Scientist: Our starting design is a 74-residue minibinder against a VOC family protein from Micrococcales. How does it sit?

Target: MISESTAVATFSTDSIDDAIAFYGTTLGLQVLGPDTVGVEDAMVVRAAGGTAAFIYLKDDHVPATHTVLTLLVDDLDAVVAELGRAGVKPELLEWTDEQGIARGVEGMPPSAWVKDPAGNWVCFTEADMALAGGAAAA

Starting binder: SEDVANILFAIRHALKNHPFSPERRERLEELAEEIFEASRELPPSLSEDEFLREVAPLVAEVRAVVLAWKRERQ

Predicted complex (target, then binder):
């Protein structure tokens, strides 16, 4: 049944090696690269909830102008500090502060965007992880 | 296993998107079936790392086929 499906973000890159370095080393996520998946032009990114993304090499890759992956985090300020220590700065946008954090109207979750090496937009958005598990607290 | 499912998806993706010779297509499909069958025979309580270790020799054969194909294209 479609209503029982699990979603995985799927998008392209122009370099699998650069993507592995970014998502694995720079972001600290678990990555299944070519040695593990068996093909040279694909990789899998895992986050806390399981498979977050399937990324594939595309010879004519053109980066999207929109967000391709959103990662839900407990504490965006801590995440932005972690990114900074890894040499990654959130993008400065018209609606962000000087650290690249968008804080919207009261009650809206803070968000920050980074670009991966292929120019893809990745968003970190703050979510109450205790509430994210609340419906399944049983 | 989620990781084994992801491996099988990656092989299917490669089969869909690359012009492998008929011989290489047949070999890759055979290897994918062997990975699926090997994974089915394992205890469902294994960790993802244990599943990955058990199928790793078959995945290495997949990689060898793909690398040979890429070398021929150069």
């Amino acid at each position: 049944m479609i209503s029982e499906s699990t979603a995985v973000a799927t998008f392209s890159t122009d370099s699998i090696d650069d993507a592995i370095a970014f998502y694995g080393t720079t972001l600290g996520l678990q990555v299944l690269g070519p040695d593990t998946v068996g093909v040279e032009d694909a990789m899998v990114v895992r986050a806390a909830g399981g498979t977050a993304a399937f990324i594939y090499l595309k010879d004519d890759h053109v980066p999207a102008t929109h967000t391709v992956l959103t990662l839900l985090v407990d504490d965006l300020d801590a995440v932005v500090a972690e990114l900074g220590r890894a040499g990654v700065k959130p993008e400065l946008l018209e609606w962000t502060d000087e650290q690249g954090i968008a804080r919207g109207v009261e009650g809206m979750p803070p968000s920050a965007w980074v670009k991966d090496p292929a120019g893809n937009w990745v968003c970190f958005t703050e979510a109450d992880m205790a509430l994210a598990g609340g419906a399944a607290a049983a | 296993s989620e990781d084994v499912a992801n491996i099988l998806f990656a092989i299917r993706h490669a089969l869909k998107n690359h012009p492998f010779s008929p011989e290489r297509r047949e070999r890759l499909e055979e290897l994918a079936e062997e990975i699926f069958e090997a994974s089915r025979e394992l205890p469902p309580s294994l960790s993802e790392d244990e599943f990955l270790r058990e199928v790793a020799p078959l995945v290495a054969e997949v990689r060898a086929v793909v690398l040979a194909w890429k070398r021929e294209r150069q």

Colleague: Binder helix 1 lies across the target's strands at V44, T51 and F54, with E2 and D3 pairing with target R46. Helix 3 follows the target's stretch from D35 to E40. Every structure here, and every gain, loss or tie, is computed rather than measured.

Scientist: What does V62I do in binder helix 3?

Colleague: Predicted affinity is lower. V62 rests against target G38, and the mutant has no reliable pose. Glycine lets a helix approach closely, so there may be no room for an extra carbon.

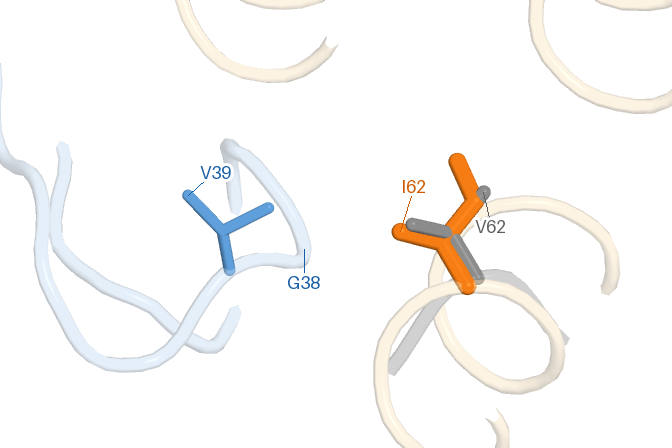
V62I near target G38 and V39, with the old side chain gray, the new one orange and target residues blue. The close-ups each come from a single predicted structure, whose polar contacts are dashed; some don't hold up in repeat predictions, and the text doesn't count them.

Scientist: And E2L in helix 1, together with L67N in helix 3?

Colleague: They tie by the score, so the starting design remains the incumbent. Leucine trades E2's salt bridge to target R46 and hydrogen bonds to T51 for nonpolar contact with V8 and T51. N67 only grazes target E40, and binder R63 loses its salt bridges. Gains and losses may cancel.

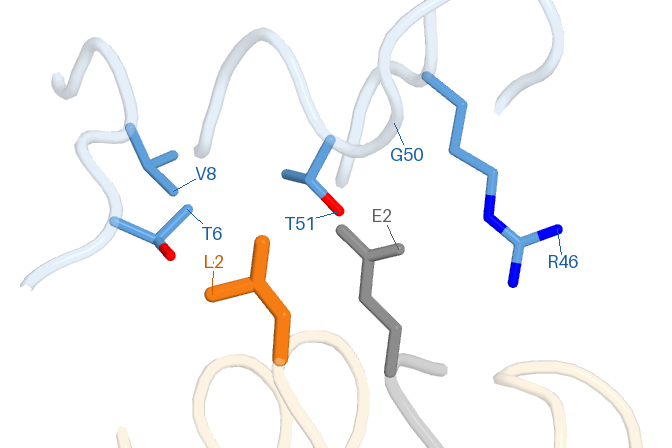
E2L with target V8, R46, G50 and T51.

Scientist: Does I7L, in helix 1, make a difference?

Colleague: It is predicted to weaken binding. I7 lies against target V37, while the leucine mutant cannot be placed with confidence. The two are equal in size, which suggests that branching matters here.

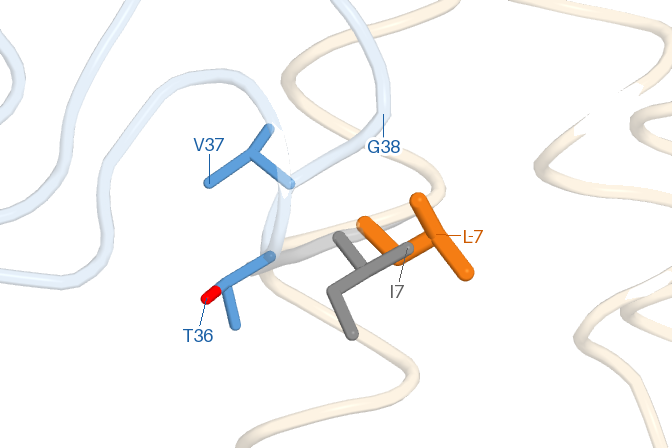
I7L beside target T36, V37 and G38.

Scientist: What about K70Y in helix 3?

Colleague: That mutant is inferior by the score, and its pose is uncertain. K70 lies against target E40, where a flexible, positive side chain plausibly fits better than a neutral ring.

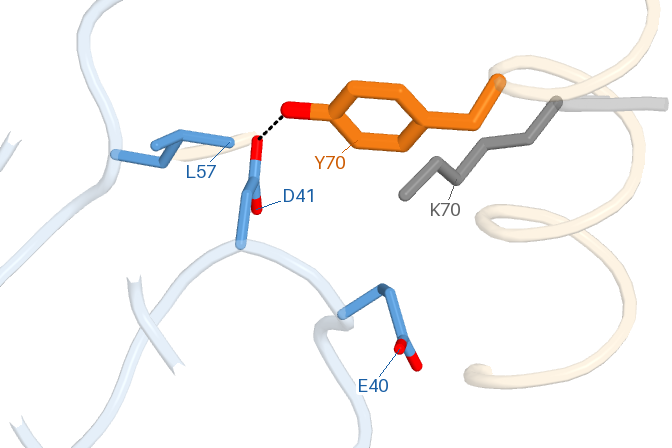
K70Y with target E40, D41 and L57.

Scientist: How does E2Q fare?

Colleague: Predicted affinity is higher, and this becomes the incumbent. Glutamine keeps the hydrogen bond to target T51's backbone but gives up the R46 salt bridge. That bridge seems dispensable, perhaps because binder D3 also pairs with R46, though the contacts don't explain the gain.

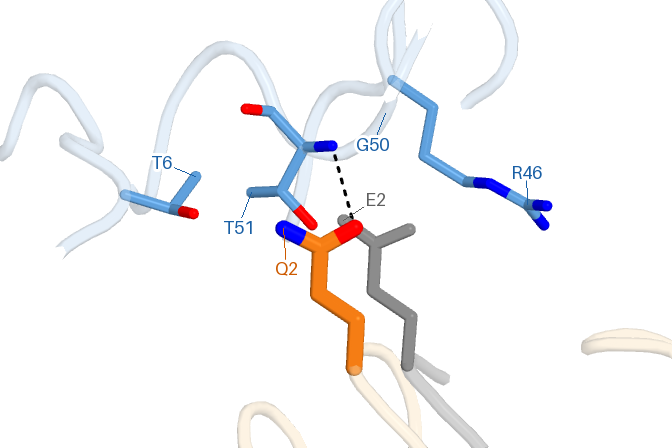
E2Q near target R46, G50 and T51.

Scientist: And R63H in helix 3?

Colleague: Predicted binding weakens. R63 spans target P34, G38 and E40, making salt bridges to D35 and E40. Histidine, shorter and mostly neutral, probably cannot serve both acids, and no dependable pose emerges.

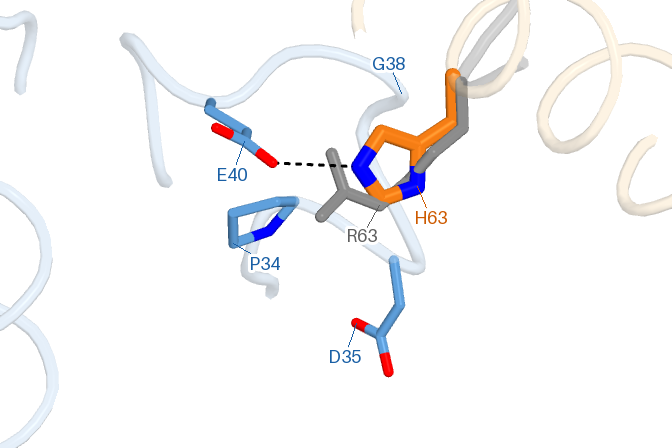
R63H with target P34, D35, G38 and E40.

Scientist: What happens with N6P in helix 1?

Colleague: Predicted affinity is far lower, with no trustworthy pose. N6 touches target V44 and hydrogen-bonds to T51. Proline cannot offer that side-chain bond, and it probably distorts the helix too.

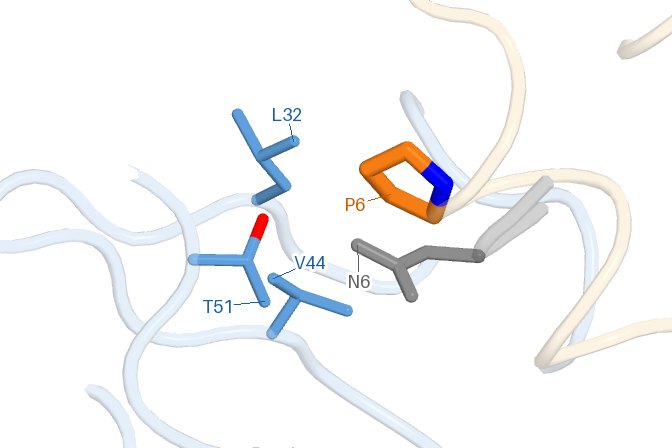
N6P beside target L32, V44 and T51.

Scientist: And F9R, a turn further along?

Colleague: It is superior by the score and takes over as incumbent. F9 leans on target F54. Arginine keeps that contact and adds a hydrogen bond to target T10, so the likely advantage is a long stem for packing with a polar tip.

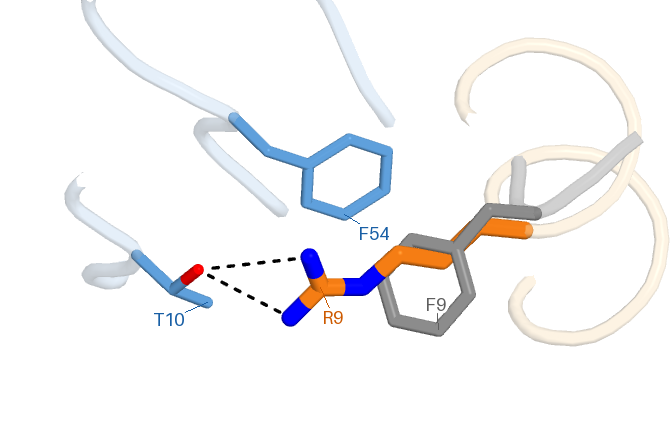
F9R with target T10 and F54.

Scientist: How about Q2Y with R63K?

Colleague: Together they are predicted to weaken binding greatly. Tyrosine loses Q2's hydrogen bonds to target T51 and finds no lasting partner. Lysine keeps the salt bridge to target D35 but loses the one to E40. Binder R9's bond to T10 also goes, and neither mutation can be blamed alone.

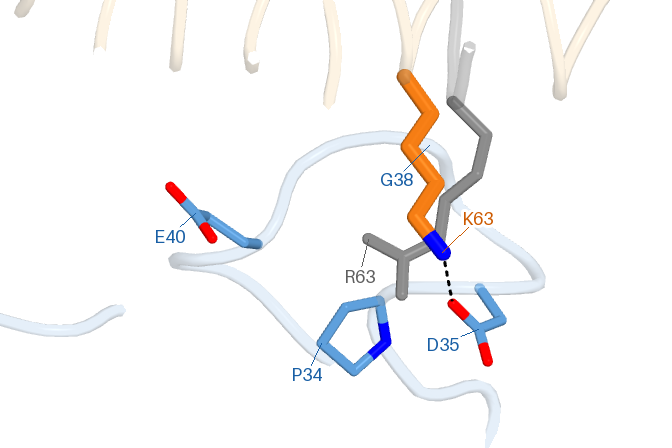
R63K with target P34, D35, G38 and E40.

Scientist: What of R9Q, paired with V59I in helix 3?

Colleague: The pair is far inferior by the score and yields no convincing pose. Glutamine may be too short to reach target T10 and F54 as R9 does, and isoleucine may crowd target V37, which V59 touches. Either could be responsible.

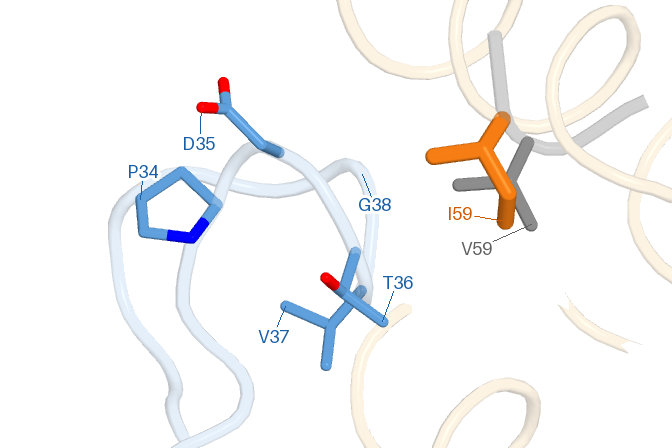
V59I beside target residues P34 to G38.

Scientist: And H13F in helix 1, with V65I in helix 3?

Colleague: They are predicted to strengthen binding, and both pass into the new incumbent. Phenylalanine keeps H13's contacts with target D41 and Y56 but drops its hydrogen bond to L57's backbone. A larger, nonpolar ring may suit Y56. Binder position 65 has no persistent target contact before or after, yet isoleucine could help within the binder, so the credit stays with the pair.

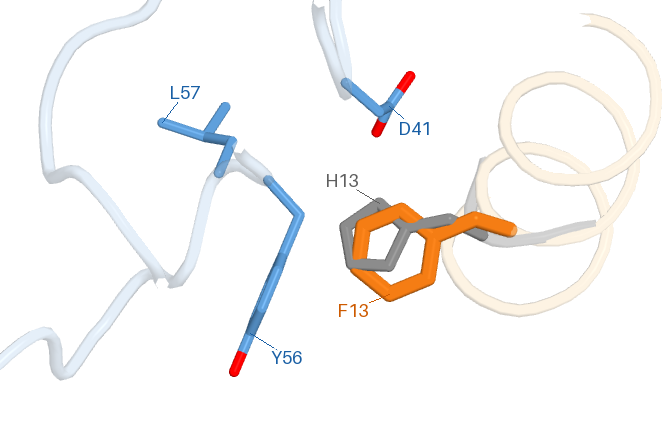
H13F with target D41, Y56 and L57.

Scientist: What do D3N and A10L do together in helix 1?

Colleague: Predicted affinity is lower. Asparagine loses D3's salt bridge to target R46 and only brushes it and L32. Leucine exchanges A10's contacts with target V37 and F54 for T36, A42, M43 and V44. The binder shifts, and its I7 leaves V37.

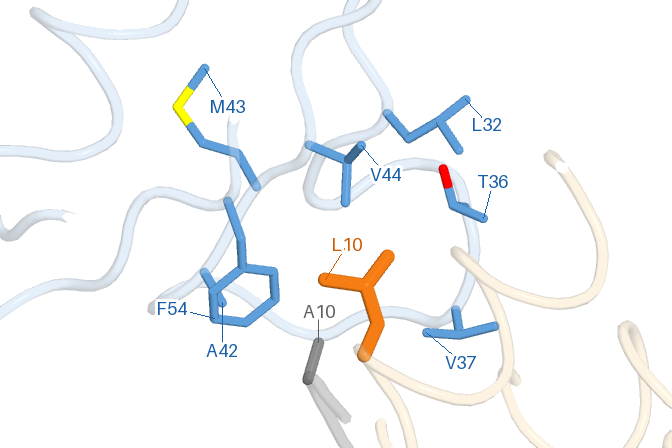
A10L among target T36, V37, A42, M43, V44 and F54.

Scientist: And A10L by itself?

Colleague: Alone, it is predicted to weaken binding sharply. Leucine keeps target V37 and reaches L32, A42, M43 and V44, but loses F54. Binder D3, N6 and A14 come off target L32, F54 and V39, respectively. Both leucine mutants suggest that bulk here unseats the helix, however much more surface it touches.

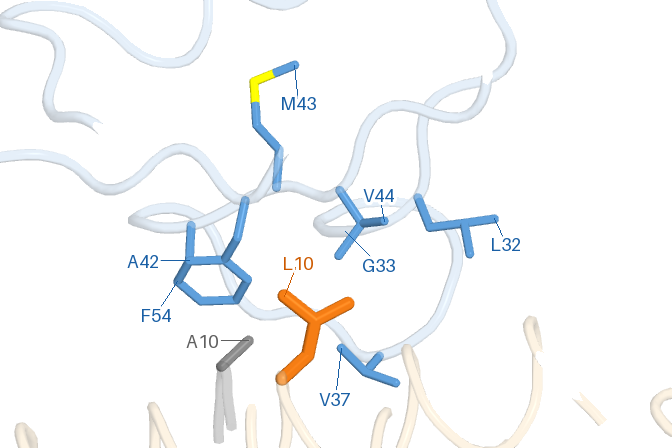
A10L with target L32, V37, A42, M43, V44 and F54.

Scientist: What does V59T do?

Colleague: Predicted affinity is higher, making this the incumbent. Threonine replaces valine's contact with target V37 with a hydrogen bond to T36's backbone. It is about the same size, so its hydroxyl probably satisfies that backbone without crowding. Binder N17 also gains a hydrogen bond to target D41, while A10 loses V37.

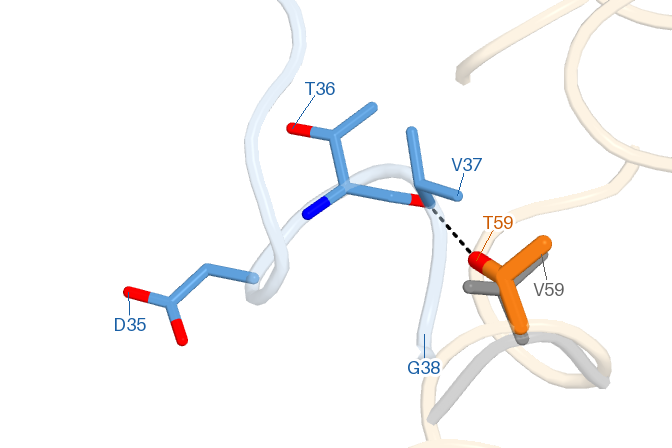
V59T near target D35, T36, V37 and G38.

Scientist: How do E48D and V66H, both in helix 3, compare?

Colleague: That mutant is far inferior by the score. E48 and V66 hardly meet the target, whereas D48 forms a salt bridge with target R46, and H66 touches V39 and hydrogen-bonds to E40's backbone. But binder D3 loses target L32, and A14 and N17 lose D41. The new contacts may come at helix 1's expense, though the two mutations' effects can't be separated.

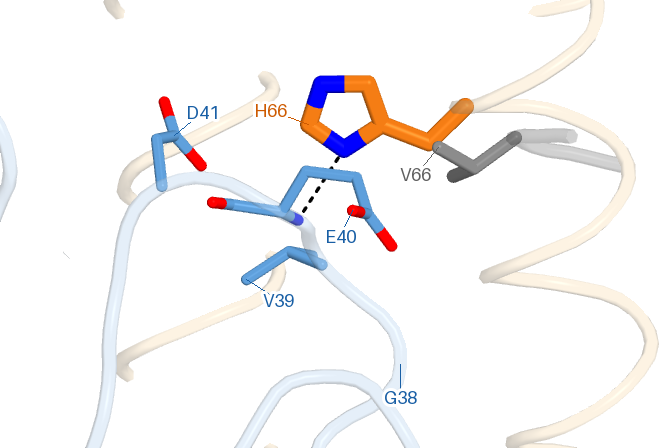
V66H beside target G38, V39, E40 and D41.

Scientist: And N6D?

Colleague: Predicted affinity is much lower. Aspartate keeps N6's contact with target V44 and hydrogen bond to T51, and adds a salt bridge to R46. However, it loses target F54, as does binder A10. A charge beside target L32 and V44 may cost more in shed water than the bridge repays.

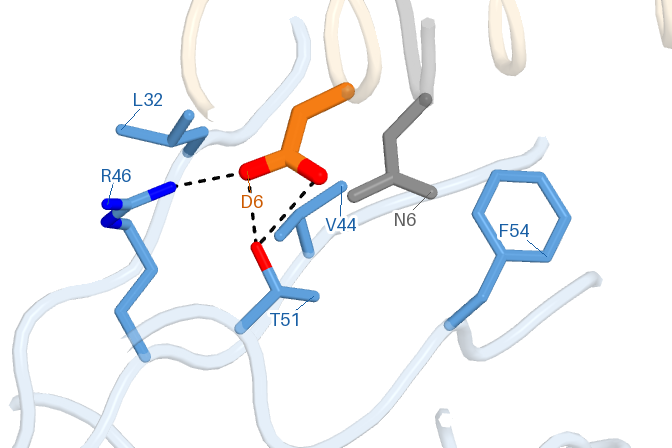
N6D with target L32, V44, R46, T51 and F54.

Scientist: Which design comes out best overall?

Colleague: The one carrying E2Q, F9R, H13F, V59T and V65I. It is far superior to the start by the score, and its interface is predicted with confidence.

Final binder: SQDVANILRAIRFALKNHPFSPERRERLEELAEEIFEASRELPPSLSEDEFLREVAPLTAEVRAIVLAWKRERQ

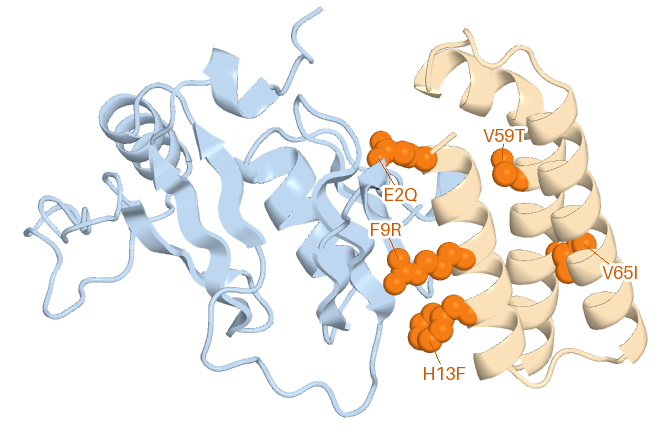
The final complex, with the target pale blue, the binder pale orange and side chains that differ from the start as orange spheres.

Scientist: So what does this target want from a binder?

Colleague: On binder helix 1, the predictions favor glutamine at 2 and neutral asparagine at 6 for hydrogen bonds to target T51, isoleucine at 7 against V37, and arginine at 9 reaching T10 and F54. Position 10 does best small. D3 pairs with target R46 and N17 and H18 with D41, while phenylalanine at 13 appears to suit Y56, though it comes only together with I65.

On helix 3, they favor threonine at 59 for target T36's backbone, compact valine at 62 against G38, and positive side chains facing D35 and E40, with arginine at 63 and lysine at 70.

They argue against proline or aspartate at 6, leucine at 7, extra bulk at 10 or 62, and rings in place of R63 or K70. Added contacts, even salt bridges to target R46, need not raise predicted affinity, especially when helix 1 loses its existing fit.